The target was a YbaK/prolyl-tRNA synthetase associated domain-containing protein from Actinoplanes, and the sequence used may cover just one domain. Its binding site combined a largely helical surface with an adjoining loop and strand.

Target sequence: MESHVHARLFEMLDQSRVEYRLIHHSPGSTTEEASHFRGHPPADAAKSIVLRVRASKKESRFLLAVVPGDRRVDFRRIRTLFSAVDVSFAPLPVAEQLAGSPSGTFMPFTFHPDLDLVVDAGLMDRSEIFFNVGLADRSIAMKPAAYLSLSTPEIAEIAAG

Starting design, a 77-residue minibinder: MTYEERVDRYMRKIGMSKEERELFFSFAKEEGLRALFLDFYEFYLKKLKESGDPSDYSKAGRAKFLREFLKEKLAER

Structure prediction before any mutation:
Amino acid sequence: MESHVHARLFEMLDQSRVEYRLIHHSPGSTTEEASHFRGHPPADAAKSIVLRVRASKKESRFLLAVVPGDRRVDFRRIRTLFSAVDVSFAPLPVAEQLAGSPSGTFMPFTFHPDLDLVVDAGLMDRSEIFFNVGLADRSIAMKPAAYLSLSTPEIAEIAAG
Amino acid sequence: MTYEERVDRYMRKIGMSKEERELFFSFAKEEGLRALFLDFYEFYLKKLKESGDPSDYSKAGRAKFLREFLKEKLAER
Repeated sequence: MESHVHARLFEMLDQSRVEYRLIHHSPGSTTEEASHFRGHPPADAAKSIVLRVRASKKESRFLLAVVPGDRRVDFRRIRTLFSAVDVSFAPLPVAEQLAGSPSGTFMPFTFHPDLDLVVDAGLMDRSEIFFNVGLADRSIAMKPAAYLSLSTPEIAEIAAG
Repeated sequence: MTYEERVDRYMRKIGMSKEERELFFSFAKEEGLRALFLDFYEFYLKKLKESGDPSDYSKAGRAKFLREFLKEKLAER
């Protein structure tokens, strides 16, 4: 099956002319494995996680949270940032529908109107960040400034520890 | 939505005024929108390293540095 978000990302990259490196690699089932196959420390991976954020009993939204591959999302910080009453992982089928690709292949970009993007500030200090692009065996290396110019995310300290 | 519309929407979200957005796009006509916005983020990341203040990641912080970026562009004219 073709990944629609993969095609959409590469349309955007073609139009942008930003520098990036396309990496073909063995599929990794974890961020650590993918980082190994791509040849970088997990800290340089941009790990994408879909969260459900409830602002009230009747109001919820979905968030693509992006953190360094060796860190976890801090739900308390997400709760504070969005004034939420509850934060949880989105159910896997919902996460895949919103992200447009299978779990383990999520890219740190959103094309779904109901999926907002927040990126951990710690990724801004890396020389390059690495991430899958909707396929288990395809990734990109990109400088943080280029990534930010394309993705236009919210930026905050959202990683634990 | 076009890249230009996305950038305008982004600037609205972080609190840039209509006048400030028009100024940004006037430079974008001269230098190219994608190149200008990339230059802004390179400027922003450099300033964040120098500052070390976590509040500078906020919408208000990004707007502050975008205004500083535009002031520097004006000074070069």

Every structure here was generated by a model, and every effect on binding was predicted from those structures rather than measured.

At the start, the binder's third helix laid Phe37, Leu38, Tyr41, Glu42 and Leu45 over the target surface around Ala145, Leu148 and Ser149. Its first helix met the target from Ser149 to Thr152, while Lys59 and Arg62 in its fourth helix formed salt bridges with target Glu154. Each step below applied one or two swaps to the best binder so far, called the current lead.

## Step 1: Glu42Gln and Tyr57Leu

I'd call Glu42Gln with Tyr57Leu neutral for predicted binding. In the binder's third helix, glutamine rested against target Ala145 as glutamate had, with a similar shape but no charge. At loop position 57, leucine kept tyrosine's contacts with target Ala121 and Glu157 but lost Ile155. Both changes seemed tolerable, although opposing effects could have cancelled. The starting design remained the lead.

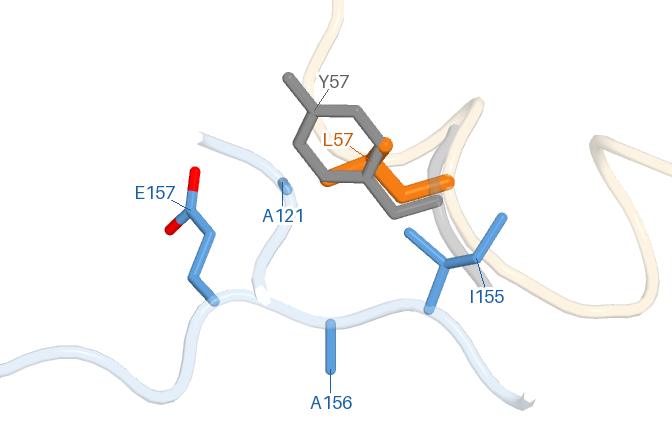
Tyr57Leu is shown with the old side chain in gray, the new one in orange, and target Ala121, Ile155, Ala156 and Glu157 in blue. These views use one predicted model apiece and draw its polar contacts as dashes; the text follows the consensus of the predictions, so the two can differ.

## Step 2: Leu36Val

If tested, Leu36Val was expected to come out level with the current lead. This third-helix position had no lasting contact with the target as either leucine or valine, which probably explains why a smaller hydrophobic side chain mattered so little. The swap was not kept.

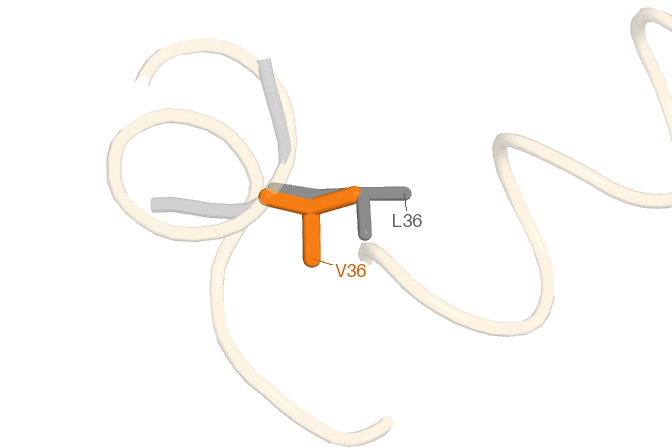
Leu36Val is shown with no target residue near enough to draw.

## Step 3: Tyr41Asn and Arg62Glu

For Tyr41Asn with Arg62Glu, the direction of predicted binding was steeply downward. Binder Tyr41 had covered target Ala145, Leu148 and Ser149. Binder Arg62 had paired with target Glu154, hydrogen-bonded to the Pro153 backbone and leaned on Ile155.

The variant could not be placed reliably on the target, so its contacts were unknown. Removing an aromatic ring and setting a negative charge near Glu154 were both plausible causes. The pair was dropped.

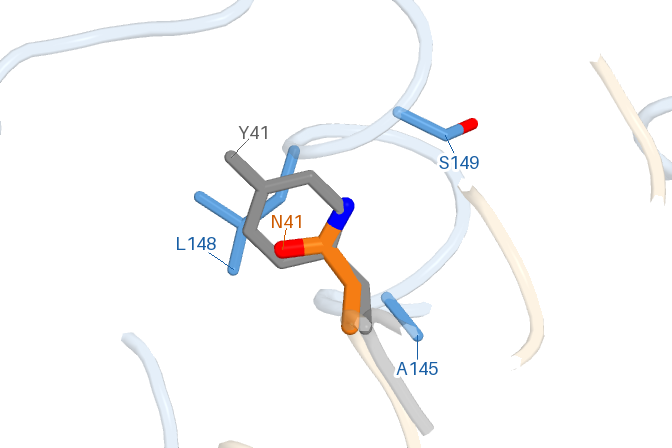
Tyr41Asn is shown with target Ala145, Leu148 and Ser149.

## Step 4: Phe65Tyr

The predicted binding outcome for Phe65Tyr, compared with the current lead, was a gain. The swap added a hydroxyl in the fourth helix, where neither ring made a steady contact with the target. Elsewhere, binder Arg34 gained a hydrogen bond to target Gln15. The binder may have settled a little differently, but contacts at position 65 did not explain the result. Tyr65 was carried forward.

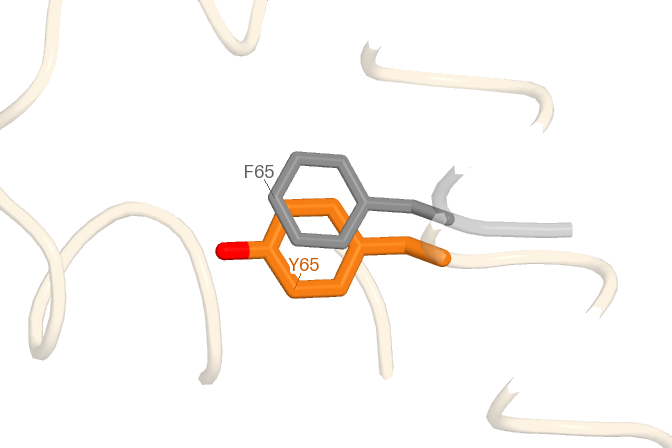
Phe65Tyr is shown with no target residue within drawing range.

## Step 5: Leu38Met and Glu42Pro

Introducing Leu38Met and Glu42Pro gave much looser predicted binding. Binder Leu38 had sat against target Ala145, Ala146 and Ser149, and binder Glu42 against Ala145. After the swaps, no dependable bound arrangement emerged. Proline lacks the backbone hydrogen that helical bonding needs, so it may have distorted the third helix, though methionine's share could not be separated. Neither swap was kept.

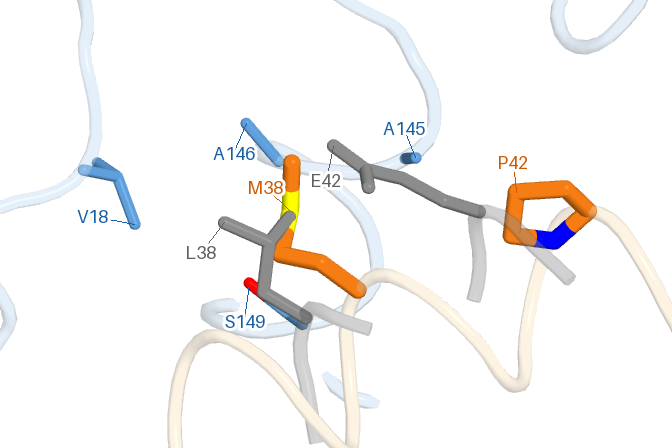
Leu38Met and Glu42Pro are shown with target Val18, Ala145, Ala146 and Ser149.

## Step 6: Arg6Leu

Against the target, Arg6Leu made for a worse predicted binder. In the current lead, this first-helix arginine hydrogen-bonded to target Thr152 and the backbone of Leu150. Leucine still touched Thr152, but its hydrocarbon side chain could form neither bond, and the link from binder Arg34 to target Gln15 also vanished. The lost polar contacts probably accounted for the decline, and Arg6 stayed.

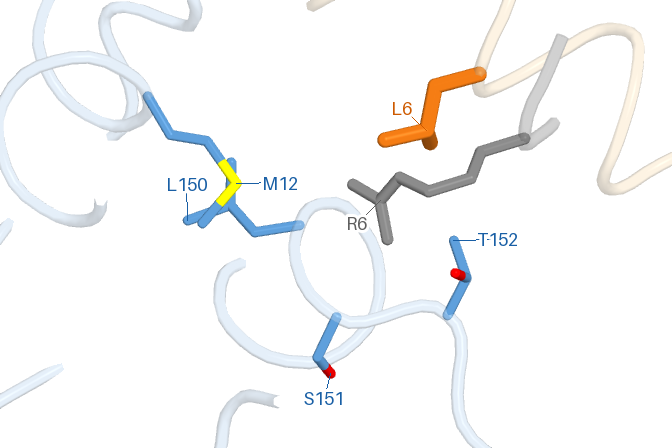
Arg6Leu is shown with target Met12, Leu150, Ser151 and Thr152.

## Step 7: Glu42Arg

I'd call Glu42Arg a loser for predicted binding. Glutamate had rested on target Ala145, whereas the longer, oppositely charged arginine only grazed it. Binder Arg34 again lost its hydrogen bond to target Gln15. Glu42 had no salt bridge with the target to break, so a poorer fit or an indirect effect of charge seemed more likely. The lead was unchanged.

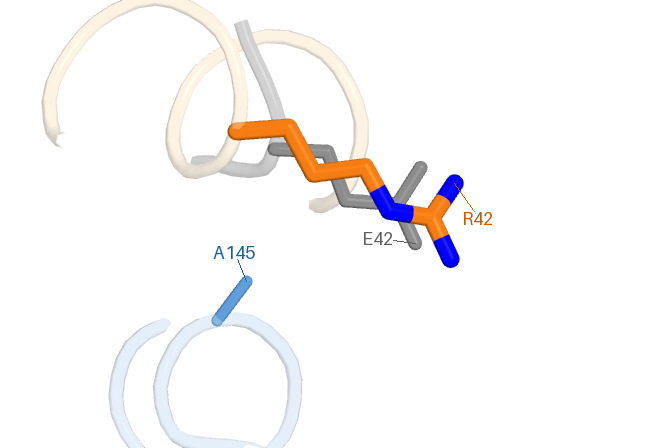
Glu42Arg is shown with target Ala145.

## Step 8: Tyr10Leu and Arg62Lys

If tested together, Tyr10Leu and Arg62Lys were expected to fall far behind the current lead. In the first helix, leucine gave up tyrosine's contact with target Thr152 and found no steady replacement. At binder position 62, the salt bridge to target Glu154 disappeared, and lysine merely brushed Pro153. Keeping a positive charge thus did not preserve the bridge, perhaps because lysine lacks arginine's reach and broad bonding tip. Either swap could have driven the loss, and both were discarded.

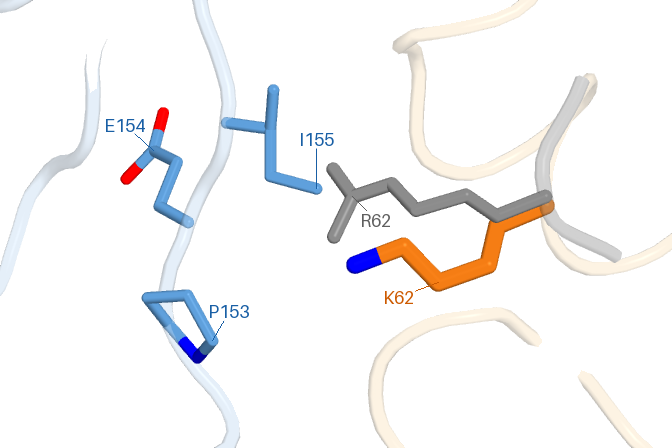
Arg62Lys is shown with target Pro153, Glu154 and Ile155.

## Step 9: Tyr41Val and Lys59Tyr

For Tyr41Val with Lys59Tyr, predicted binding moved downward. Valine still met target Ala145, Leu148 and Ser149, though with a much smaller side chain. Binder Lys59 had only skimmed target Glu154 in the current lead, while tyrosine lay against it and formed a hydrogen bond.

Elsewhere, binder Leu48 and Tyr57 reached target Met124, and binder Arg62 touched target Ile155. However, Arg62 lost its salt bridge, and binder Leu38 lost contact with target Ala146. The new contacts apparently did not repay what was given up, and the pair was set aside.

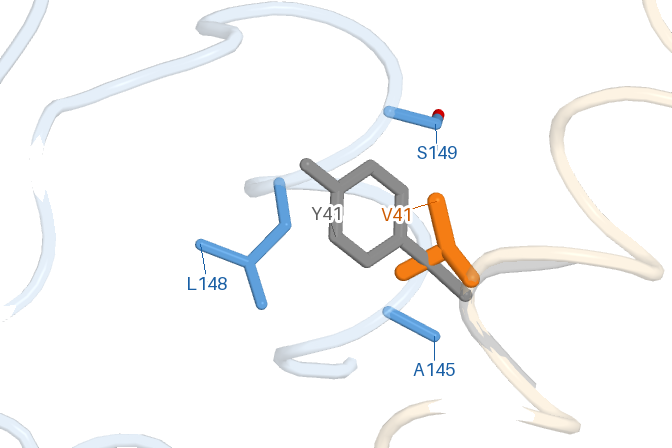
Tyr41Val is shown with target Ala145, Leu148 and Ser149.

## Step 10: Arg62Asn

The computed binding outcome for Arg62Asn, relative to the current lead, was a large loss. Short, neutral asparagine could not keep the salt bridge to target Glu154 and made only a glancing contact with Ile155. This step changed Arg62 alone, giving direct evidence of its importance that the paired swaps in steps 3 and 8 could not. Arginine was retained.

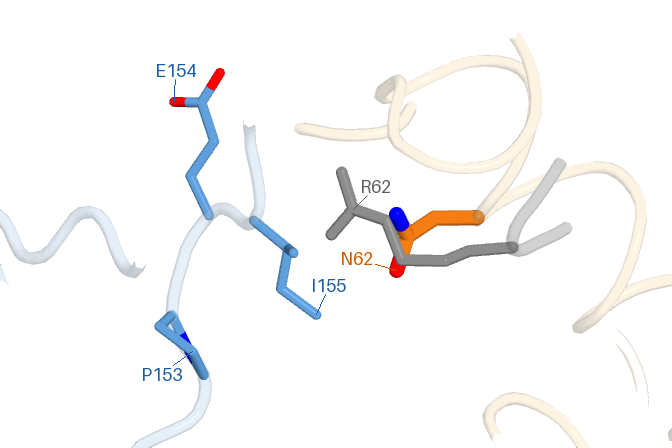
Arg62Asn is shown with target Pro153, Glu154 and Ile155.

## Step 11: Leu38Trp

Introducing Leu38Trp produced far looser modelled binding. Tryptophan kept leucine's contacts with target Ala145 and Ala146 and extended to Val18 and Glu19, but lost Ser149. The hydrogen bond between binder Arg34 and target Gln15 went too. The bulky ring may have disturbed the seating of the third helix even as it reached new surface. Leu38 stayed.

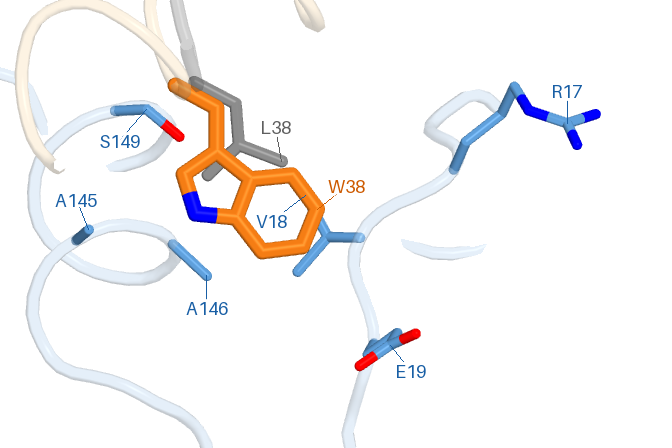
Leu38Trp is shown with target Arg17, Val18, Glu19, Ala145, Ala146 and Ser149.

## Step 12: Glu42Leu

Against the target, Glu42Leu made for a weaker binder in the prediction. Leucine touched target Ala145 just as glutamate had, so the local contact did not explain the decline, although binder Arg34 lost its bond to target Gln15. Alongside the earlier glutamine and arginine results, this suggested that position 42 suited a polar side chain of about glutamate's size. The swap was rejected.

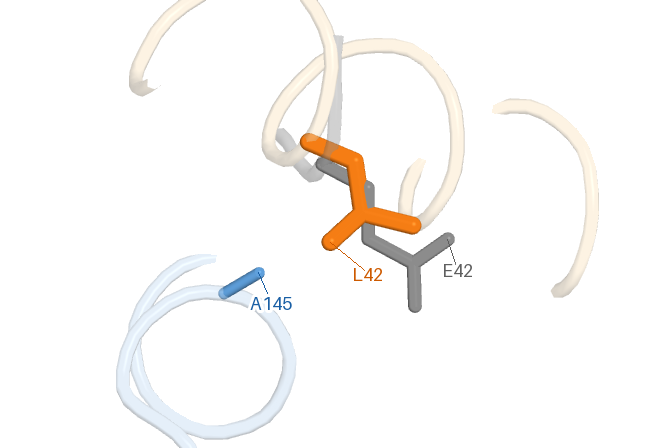
Glu42Leu is shown with target Ala145.

## Step 13: Tyr41Phe

I'd call Tyr41Phe a big winner for predicted binding. Removing the hydroxyl left the ring on target Ala145, Leu148 and Ser149. Meanwhile, binder Tyr10 gained a hydrogen bond to the backbone of target Pro153, and binder Arg62 gained contact with target Ile155.

A hydroxyl is costly to bury without a bonding partner, so a plain ring may have sat more comfortably on this largely nonpolar patch and let the other helices settle. Phe41 joined Tyr65 in the lead.

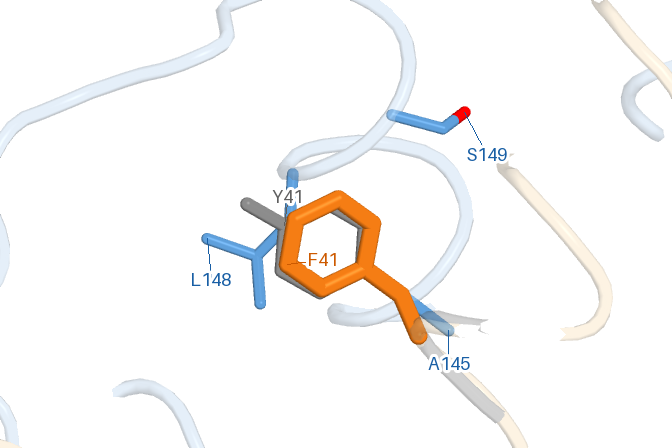
Tyr41Phe is shown with target Ala145, Leu148 and Ser149.

## Step 14: Phe27Ile and Arg34His

If tested, Phe27Ile with Arg34His was expected to come out ahead of the current lead. Position 27, in the second helix, had no stable target contact before or after. In the third helix, histidine kept arginine's contact with target Ser16 but no longer touched or bonded to Gln15, so that hydrogen bond was evidently dispensable here.

Binder Arg6, Tyr10 and Tyr57 gained packing against target Thr152, Pro153 and Glu157, respectively. Arg6 lost its bond to the target's Leu150 backbone, and binder Leu38 parted from target Ser149. The pattern suggested a small overall shift, for which neither swap could take sole credit. Both were carried forward.

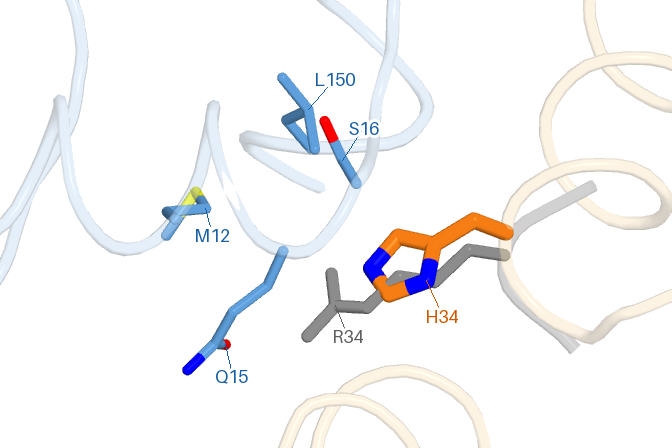
Arg34His is shown with target Met12, Gln15, Ser16 and Leu150.

## Step 15: Phe41Leu

For Phe41Leu, the direction of computed binding was sharply downward. Leucine still touched target Ala145, Leu148 and Ser149. Binder His34 even gained a hydrogen bond to target Ser149, and binder Phe37 a contact with target Thr152. But binder Tyr10 lost both its bond and its packing with target Pro153, and binder Arg62 left target Ile155. Hydrophobicity alone seemed insufficient at position 41, where the flat ring may have helped align the wider interface. Phe41 stayed.

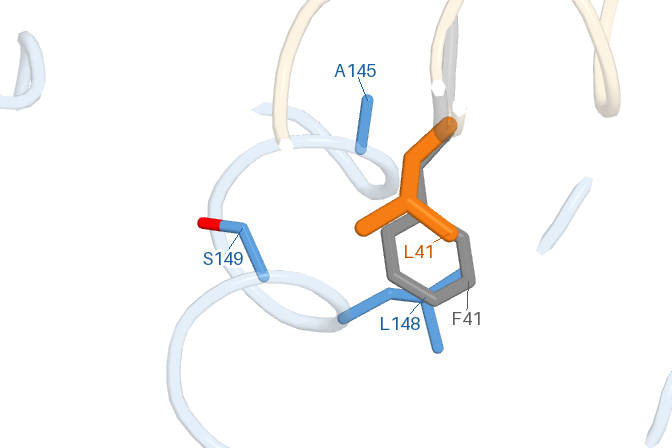
Phe41Leu is shown with target Ala145, Leu148 and Ser149.

## Step 16: Arg6Tyr and Phe41Tyr

The predicted binding outcome for Arg6Tyr with Phe41Tyr, against the current lead, was a large loss. Binder Tyr6 kept arginine's bond and packing with target Thr152, touched Leu150, and bonded to the Leu150 and Ser151 backbones. Binder Tyr41 kept phenylalanine's neighbours. Binder Phe37 also reached target Thr152, and binder Lys59 formed a salt bridge with target Glu154.

Yet binder Tyr10 again let go of target Pro153, and binder Arg62 of target Ile155. This mirrored step 13 and pointed to the restored hydroxyl, although Tyr6 may have contributed. Neither swap was kept.

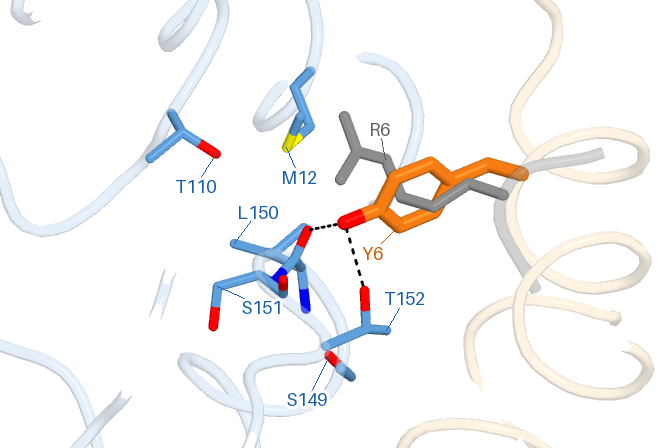
Arg6Tyr is shown with target Met12, Thr110, Ser149, Leu150, Ser151 and Thr152.

## The resulting design

The best design came from step 14 and carried Phe27Ile, Arg34His, Tyr41Phe and Phe65Tyr. It was predicted to bind far better than the start, with a confidently modelled interface.

Final sequence: MTYEERVDRYMRKIGMSKEERELFFSIAKEEGLHALFLDFFEFYLKKLKESGDPSDYSKAGRAKYLREFLKEKLAER

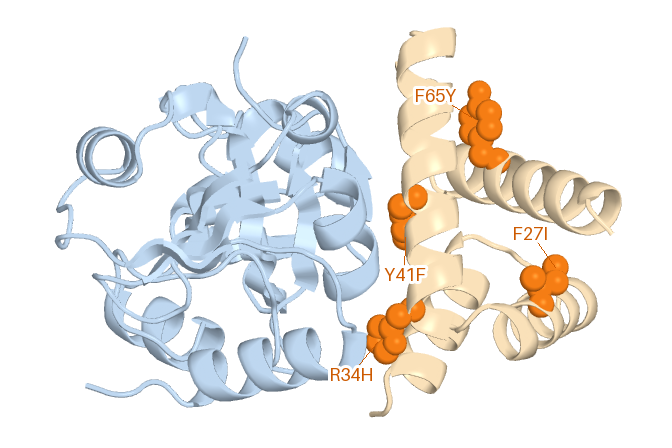
The whole final complex is shown with the target in pale blue, the binder in pale orange and the side chains that differ from the start as orange spheres.

The predictions favored a hydrophobic binder helix over target Ala145, Leu148 and Ser149, with phenylalanine at binder position 41, leucine at 38 and glutamate, or possibly glutamine, at 42. Along the target's loop and strand they favored polar partners: binder Arg62 for target Glu154, Arg6 for target Thr152 and, less directly, Tyr10 for the target's Pro153 backbone. Binder Tyr3, Phe37 and Leu45 also lined the interface but were never varied. Tyr65 seemed to help indirectly, while Ile27 and His34 were supported only as a pair.

In the binder, the predictions argued against shortening Arg62, giving Phe41 a hydroxyl or removing its ring, and placing tryptophan at 38, leucine at 6, or arginine, leucine and probably proline at 42. Added contacts elsewhere did not rescue designs that disturbed the packing of the third helix or the hold on target Pro153 through Ile155.